The starting design is a helical minibinder of 92 residues, modeled against a loop-rich surface of a NifB/NifX family molybdenum-iron cluster-binding protein from Methanolobus. All the complexes here are computed, so every binding outcome is a prediction rather than a measurement.

Target sequence: MKICVTAMSARLDAPVDPHFGRCLYFVIVDVDSMGFEAIKNATASASSGAGVQAAQLILNRSVNTLITGTVGAKAFSMLKSKNVCVMSFKGGSVADAVQAYKSNILRKLEVSNSPGKHEYGGQNHIYKGTGWKKGVESKFM

Starting binder sequence: SLFERFERLLEGSLGELDEEELEALNEISPEDGREFLRYMFLLERANPGISPEERDRLFRYNFRDYFGEAASRRLAPIMLKLFREIIEEASQ

The binder sits across two patches. Its Phe6, Leu10, Leu25, Ile28, Pro30, Leu37 and Met79 gather around target Trp132, while its Asn26 hydrogen-bonds to the neighboring target backbone. Helices 3 and 4 cover target Met8, His19, Leu24 and Ser45, with salt bridges from binder Glu54 to target Lys40 and from binder Asp65 to target Arg22. Each round mutates the template, meaning the best design so far, and mutations are always in the binder.

Round 1 pairs Leu25Trp in helix 2 with Asn62Tyr in helix 4, and scores below the template. The tryptophan lies against target Trp132 and Lys133 as the leucine did, and the tyrosine adds a hydrogen bond to the backbone of target Arg22. However, the binder shifts and its Glu7 loses target Trp132, Val136 and Lys139, which may outweigh the new bond.

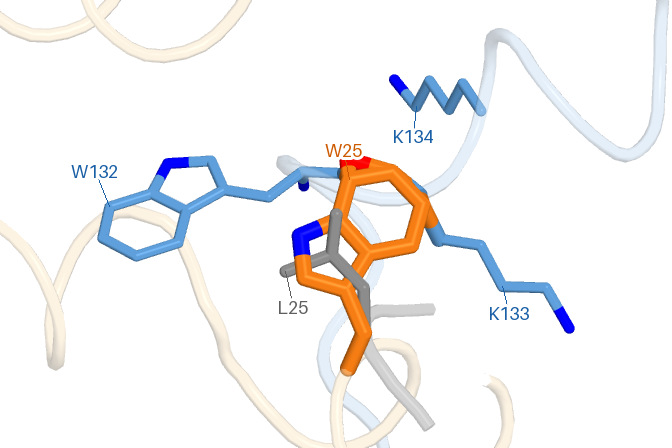
Leu25Trp beside target Trp132, Lys133 and Lys134, with the old side chain in gray, the new one in orange and target residues in blue. Throughout, dashed lines are the polar contacts of just the one model drawn; the description keeps to bonds found in a majority of the models.

Round 2 combines Glu27Leu, Asp32Thr and Asn47Tyr, which the calculation strongly disfavors. Binder Glu27 and Asp32 only graze the target, whereas its loop residue Asn47 hydrogen-bonds to the backbone of target Met8. Replacing that small amide with a ring is a plausible cause, but the variant cannot be placed reliably and the three effects cannot be separated.

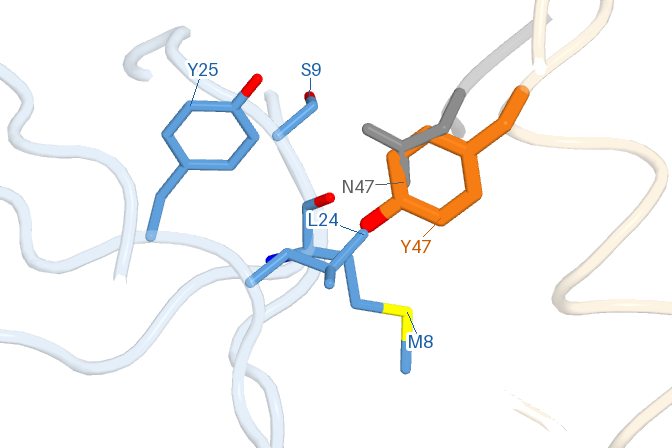
Asn47Tyr near target Met8, Ser9, Leu24 and Tyr25, with the variant laid onto the template's pose.

In round 3, Ile28Arg and Ala46Leu score far below the template. Binder Ile28 rests on target Trp132 and Ala46 on target Met8. A charge in the first nonpolar contact or extra bulk in the second could be disruptive, though the model gives no dependable pose to check.

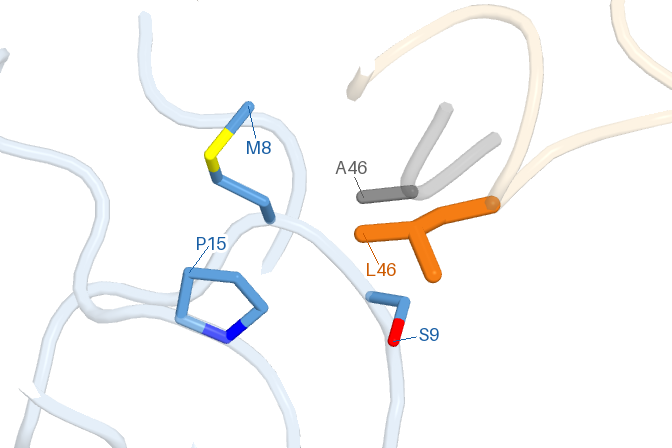
Ala46Leu near target Met8, Ser9 and Pro15.

Round 4 makes Asn26Gly alone, and it is heavily disfavored. The helix 2 asparagine hydrogen-bonds to the backbone of target Lys133 and Lys134, and without it the binder's placement becomes uncertain. Glycine has no side chain to make such bonds and may also loosen the helix.

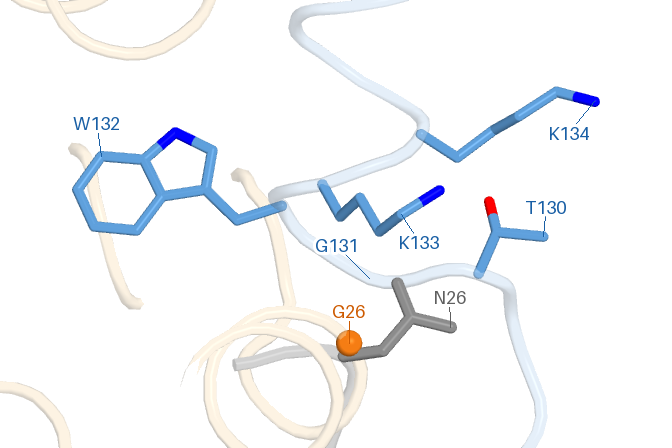
Asn26Gly beside the target loop from Thr130 to Lys134.

Round 5 brings Glu11Ala, Pro52Ala and Leu58His, which score above the template and are carried forward. In helix 1, Ala11 keeps the contacts with target Val136 and Phe140 and adds Met141, nonpolar company that may suit it better than glutamate. In helix 4, His58 stays on target Leu24 and Ala44 but leaves Ser45, while position 52 has no lasting contact before or after. Binder Asp65 also reaches target Tyr120. No single mutation can take the credit.

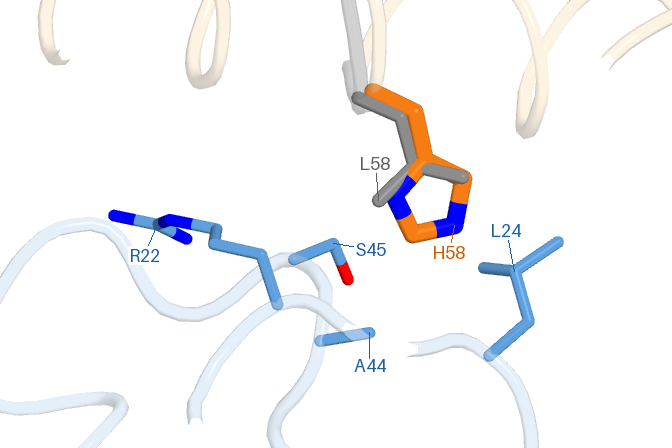
Leu58His among target Arg22, Leu24, Ala44 and Ser45.

The calculation disfavors Asn26Ile in round 6. Isoleucine cannot reproduce the amide's hydrogen bonds to the backbone of target Lys133 and Lys134, and it merely brushes target Trp132. The binder moves, and helix 1 loses contacts through Glu4 and Glu7.

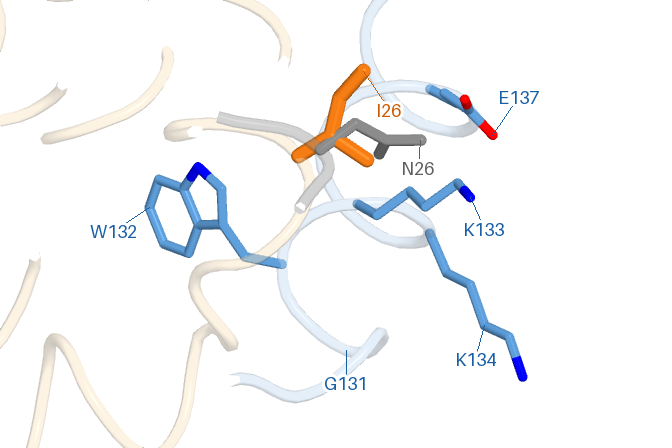
Asn26Ile near target Gly131, Trp132, Lys133, Lys134 and Glu137.

Round 7 tries Ala11Trp, Asn26Asp and Asn62Asp, and the set scores below the template. Binder Trp11 keeps the alanine's partners, and Asp62 remains peripheral. Binder Asp26 retains the bonds to the target backbone, adding another to Trp132 and a salt bridge to Lys134. Although binder Glu4 and Asp65 lose some packing, the contacts do not clearly explain the drop.

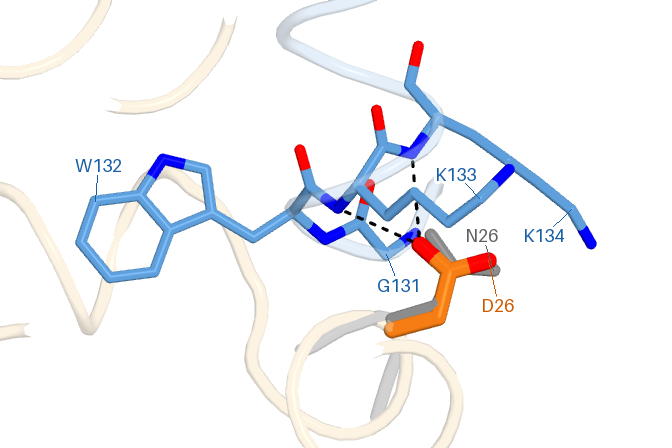
Asn26Asp beside target Gly131, Trp132, Lys133 and Lys134.

Ile50Trp, a loop mutation, is disfavored in round 8. The larger side chain settles on target Leu24, which isoleucine hardly reached, but helix 4 loses the salt bridge to target Lys40 and contacts with target Ala44 and Ser45. The ring seems to gain its contact at its neighbors' expense.

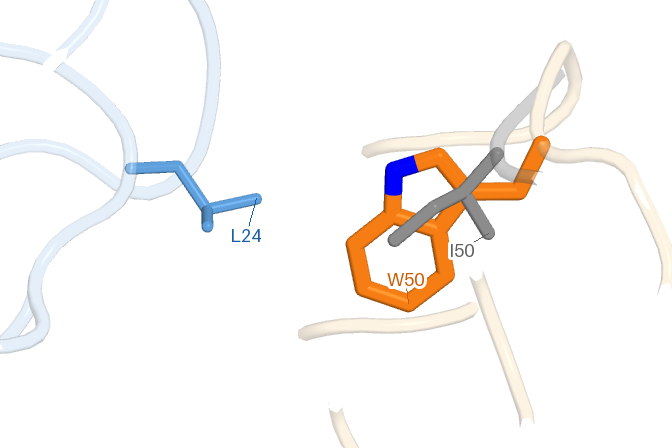
Ile50Trp next to target Leu24.

Round 9 places Pro30Ser in helix 3, and the variant scores above the template and replaces it. Proline touched target Gly131 and Trp132, while serine touches only Trp132. The pose changes: binder Leu14 now meets target Trp132, the backbone of binder Leu25 hydrogen-bonds to it, and binder Asn26 pairs backbone to backbone with target Tyr127. Binder Phe6 and Glu7 give up their packing and hydrogen bond with the tryptophan. Removing the rigid proline ring may permit this rearrangement.

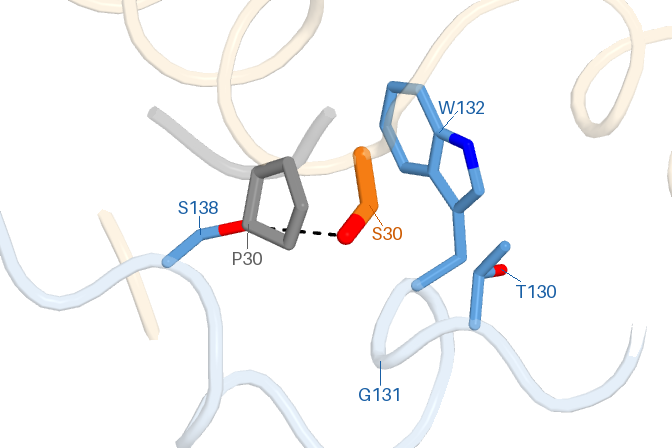
Pro30Ser near target Thr130, Gly131, Trp132 and Ser138, with the old binder laid onto the new pose.

With Ile28Trp and Arg38Ile, round 10 scores far below the template. Binder Ile28 now lies against target Tyr120 and Trp132, but its replacement holds neither, and the binder shifts. Binder position 38 has no stable contact in either form, so excess bulk at 28 is the likelier cause.

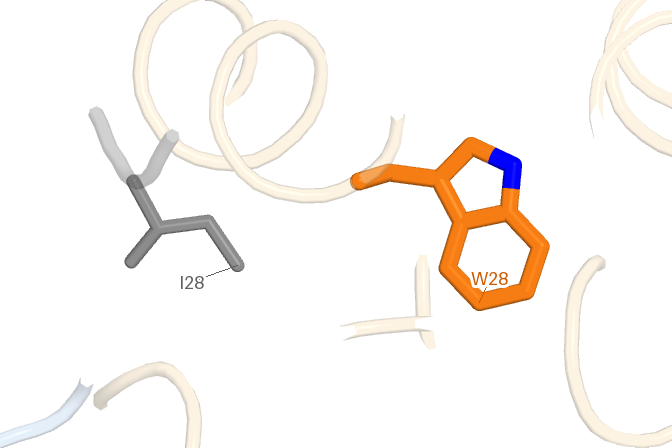
Ile28Trp, with the old binder laid onto the new pose.

Round 11 joins Arg38Met, Asp65Pro and Ala70Ile, and the calculation strongly disfavors them. Binder position 65 loses its salt bridge to target Arg22, position 70 loses target Tyr120, and position 38 stays out of contact. Proline may also distort helix 4, since it lacks the backbone NH that helical hydrogen bonds use. The pose shifts, and renewed helix 1 contacts do not compensate.

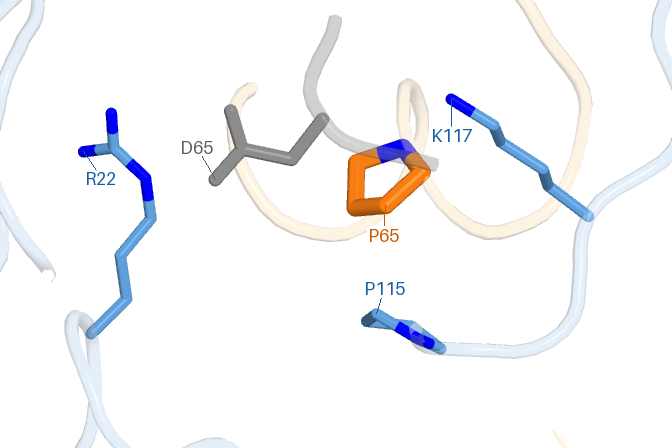
Asp65Pro near target Arg22, Pro115 and Lys117.

Ile28Lys, alone in round 12, scores far below the template. Lysine still reaches target Tyr120 but not Trp132, and as the binder moves, its Leu14 and Leu25 also lose interactions with that tryptophan. Together with the arginine and tryptophan variants, this suggests that the site suits a nonpolar side chain of moderate size.

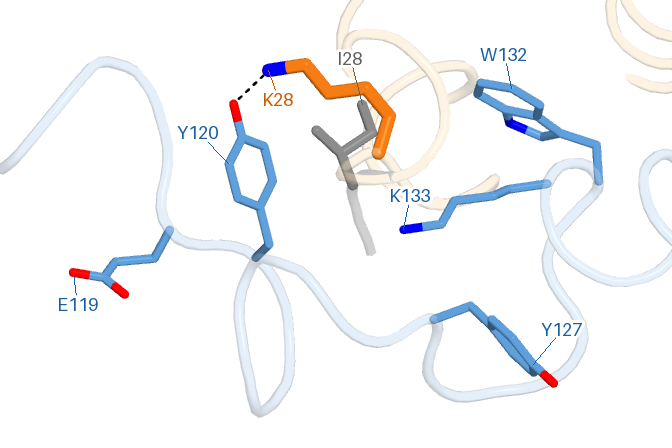
Ile28Lys among target Glu119, Tyr120, Tyr127, Trp132 and Lys133.

In round 13, Leu25Lys is disfavored by a wide margin. Leucine offers target Trp132 both a nonpolar surface and a backbone hydrogen bond, and lysine keeps neither in the shifted pose. Its charged tip probably prefers water to this hydrophobic cluster.

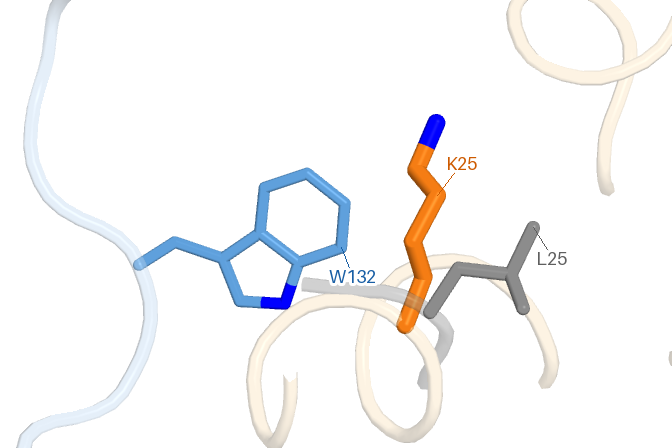
Leu25Lys and target Trp132, with the old binder laid onto the new pose.

Round 14 pairs Leu43Ile with Tyr61Ala, and the calculation favors the pair, so both enter the template. Binder Ile43 keeps target Met8 and Leu24, while Ala61 keeps target Arg22 and Ser45 but releases target Ala46 and Ser47. Some nearby packing goes too, yet new hydrogen bonds join binder Ser30 to the backbone of target Gly131, and the backbone of binder His58 to target Ser45. Removing the ring may let helix 4 settle better, though neither mutation is tested alone.

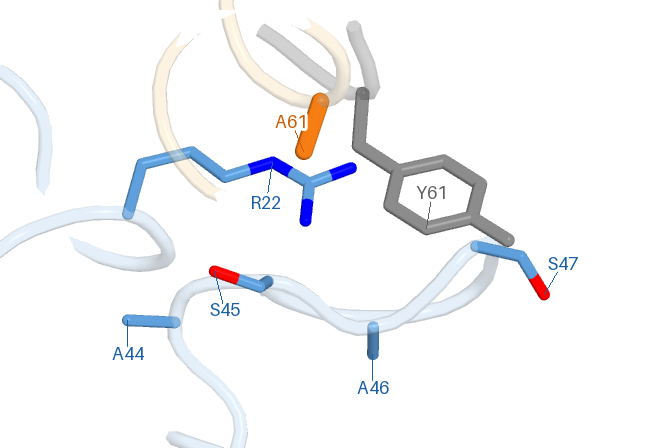
Tyr61Ala beside target Arg22 and the target loop from Ala44 to Ser47.

Asn26Leu scores below the template in round 15. The backbone hydrogen bond to target Tyr127 disappears, leucine only skims target Trp132, and the displaced binder loses contacts with target Tyr120. Leucine has the same backbone atoms as asparagine, so the side chain presumably affects how that backbone is positioned.

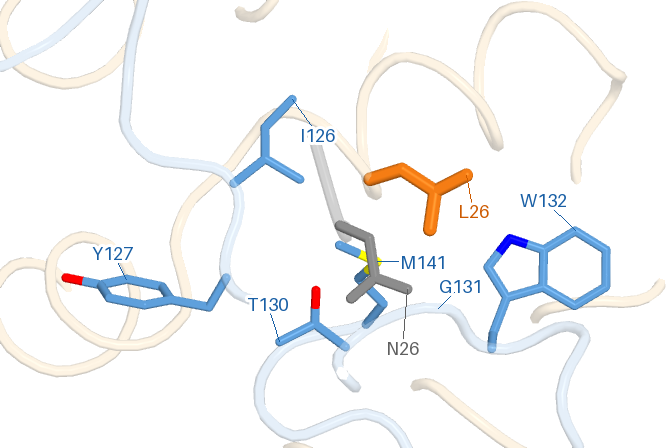
Asn26Leu near target Ile126, Tyr127, Thr130, Gly131, Trp132 and Met141.

Round 16 reverses a helix 3 charge with Arg34Glu and scores about level with the template, which is retained. The arginine's hydrogen bond to the backbone of target Trp132 is lost, as are contacts gained in round 9, but binder Phe6 and Glu7 return to the tryptophan. The two arrangements appear comparable, a reminder that lost contacts must be weighed against what replaces them.

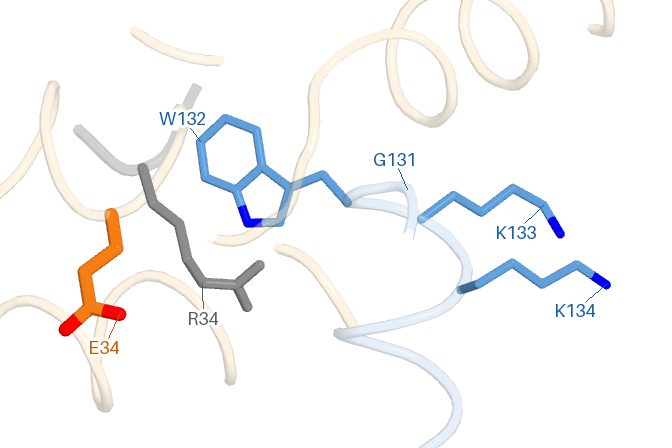
Arg34Glu near target Gly131, Trp132, Lys133 and Lys134.

Round 17 combines Ser30Asn, Ala46Ile and Glu54His, which score far below the template. Binder Asn30 bonds to the backbone of target Thr130 instead of Gly131, Ile46 adds target Pro15 to its Met8 contact, and His54 loses the salt bridge to target Lys40. The pose shifts as well. The missing charge pair or crowding at binder position 46 could be responsible.

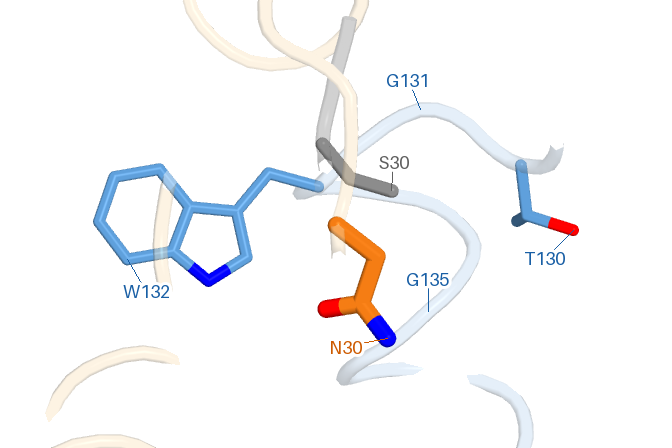
Ser30Asn beside target Thr130, Gly131, Trp132 and Gly135.

Glu35Arg, in round 18, is strongly disfavored by the calculation. The helix 3 glutamate makes only glancing contact with target His118, and the variant has no trustworthy pose, so the contacts leave this result unexplained.

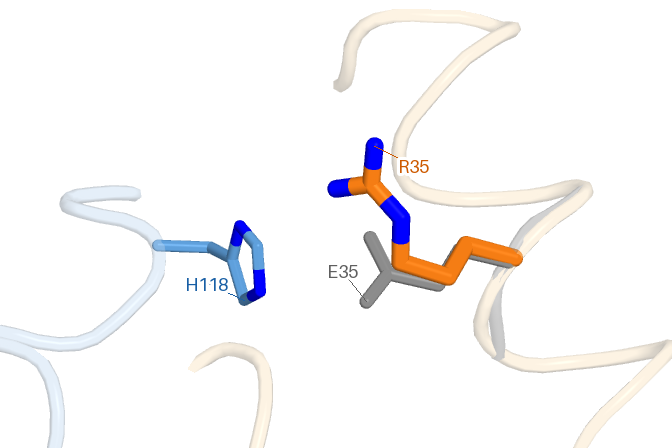
Glu35Arg near target His118, with the variant laid onto the template's pose.

The best design overall is the template from round 14, carrying Glu11Ala, Pro30Ser, Leu43Ile, Pro52Ala, Leu58His and Tyr61Ala. It scores far above the starting design, and its interface is predicted with confidence.

Final binder sequence: SLFERFERLLAGSLGELDEEELEALNEISSEDGREFLRYMFLIERANPGISAEERDRHFRANFRDYFGEAASRRLAPIMLKLFREIIEEASQ

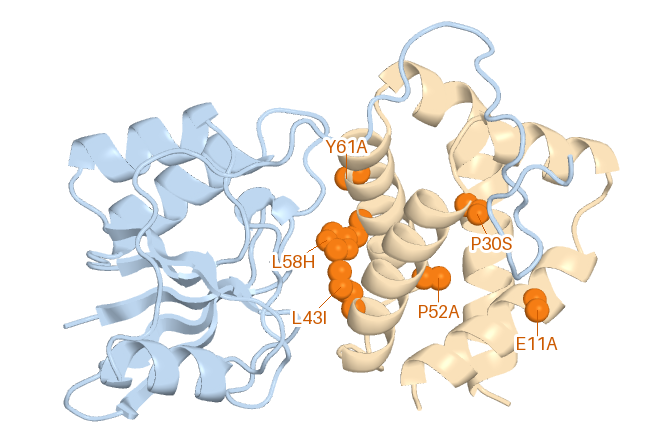
The final complex, with the target in pale blue, the binder in pale orange and side chains that differ from the start as orange spheres.

The predictions favor a binder that surrounds target Trp132 with medium-sized nonpolar side chains, here Leu14, Leu25, Ile28, Leu37 and Met79. Beside that cluster they prefer small polar residues: serine over proline at binder position 30, and asparagine at 26, where every variant with a replacement scores lower. Binder Ser29, Asp32, Tyr66 and Phe67 extend the interface across target His118 and Tyr120.

On the other patch, the favored design covers target Met8 with Leu42, Ile43 and Ala46 and bonds to its backbone through Asn47. Binder Tyr39, never mutated, hydrogen-bonds to target Asp17 and His19. Acids at binder positions 54 and 65 pair with target Lys40 and Arg22, while binder His58 and Ala61 fit against target Ser45. These preferences are less certain, because the mutations at these positions come in groups.

The predictions argue against lysine at binder positions 25 and 28, glycine or aliphatic residues at 26, arginine at 35 and tryptophan at 50. More tentatively, they disfavor extra bulk at 25, 28, 46 and 47, and the loss of either salt bridge. A larger side chain that adds a local contact often costs others elsewhere, so each mutation is best judged across the whole modeled interface.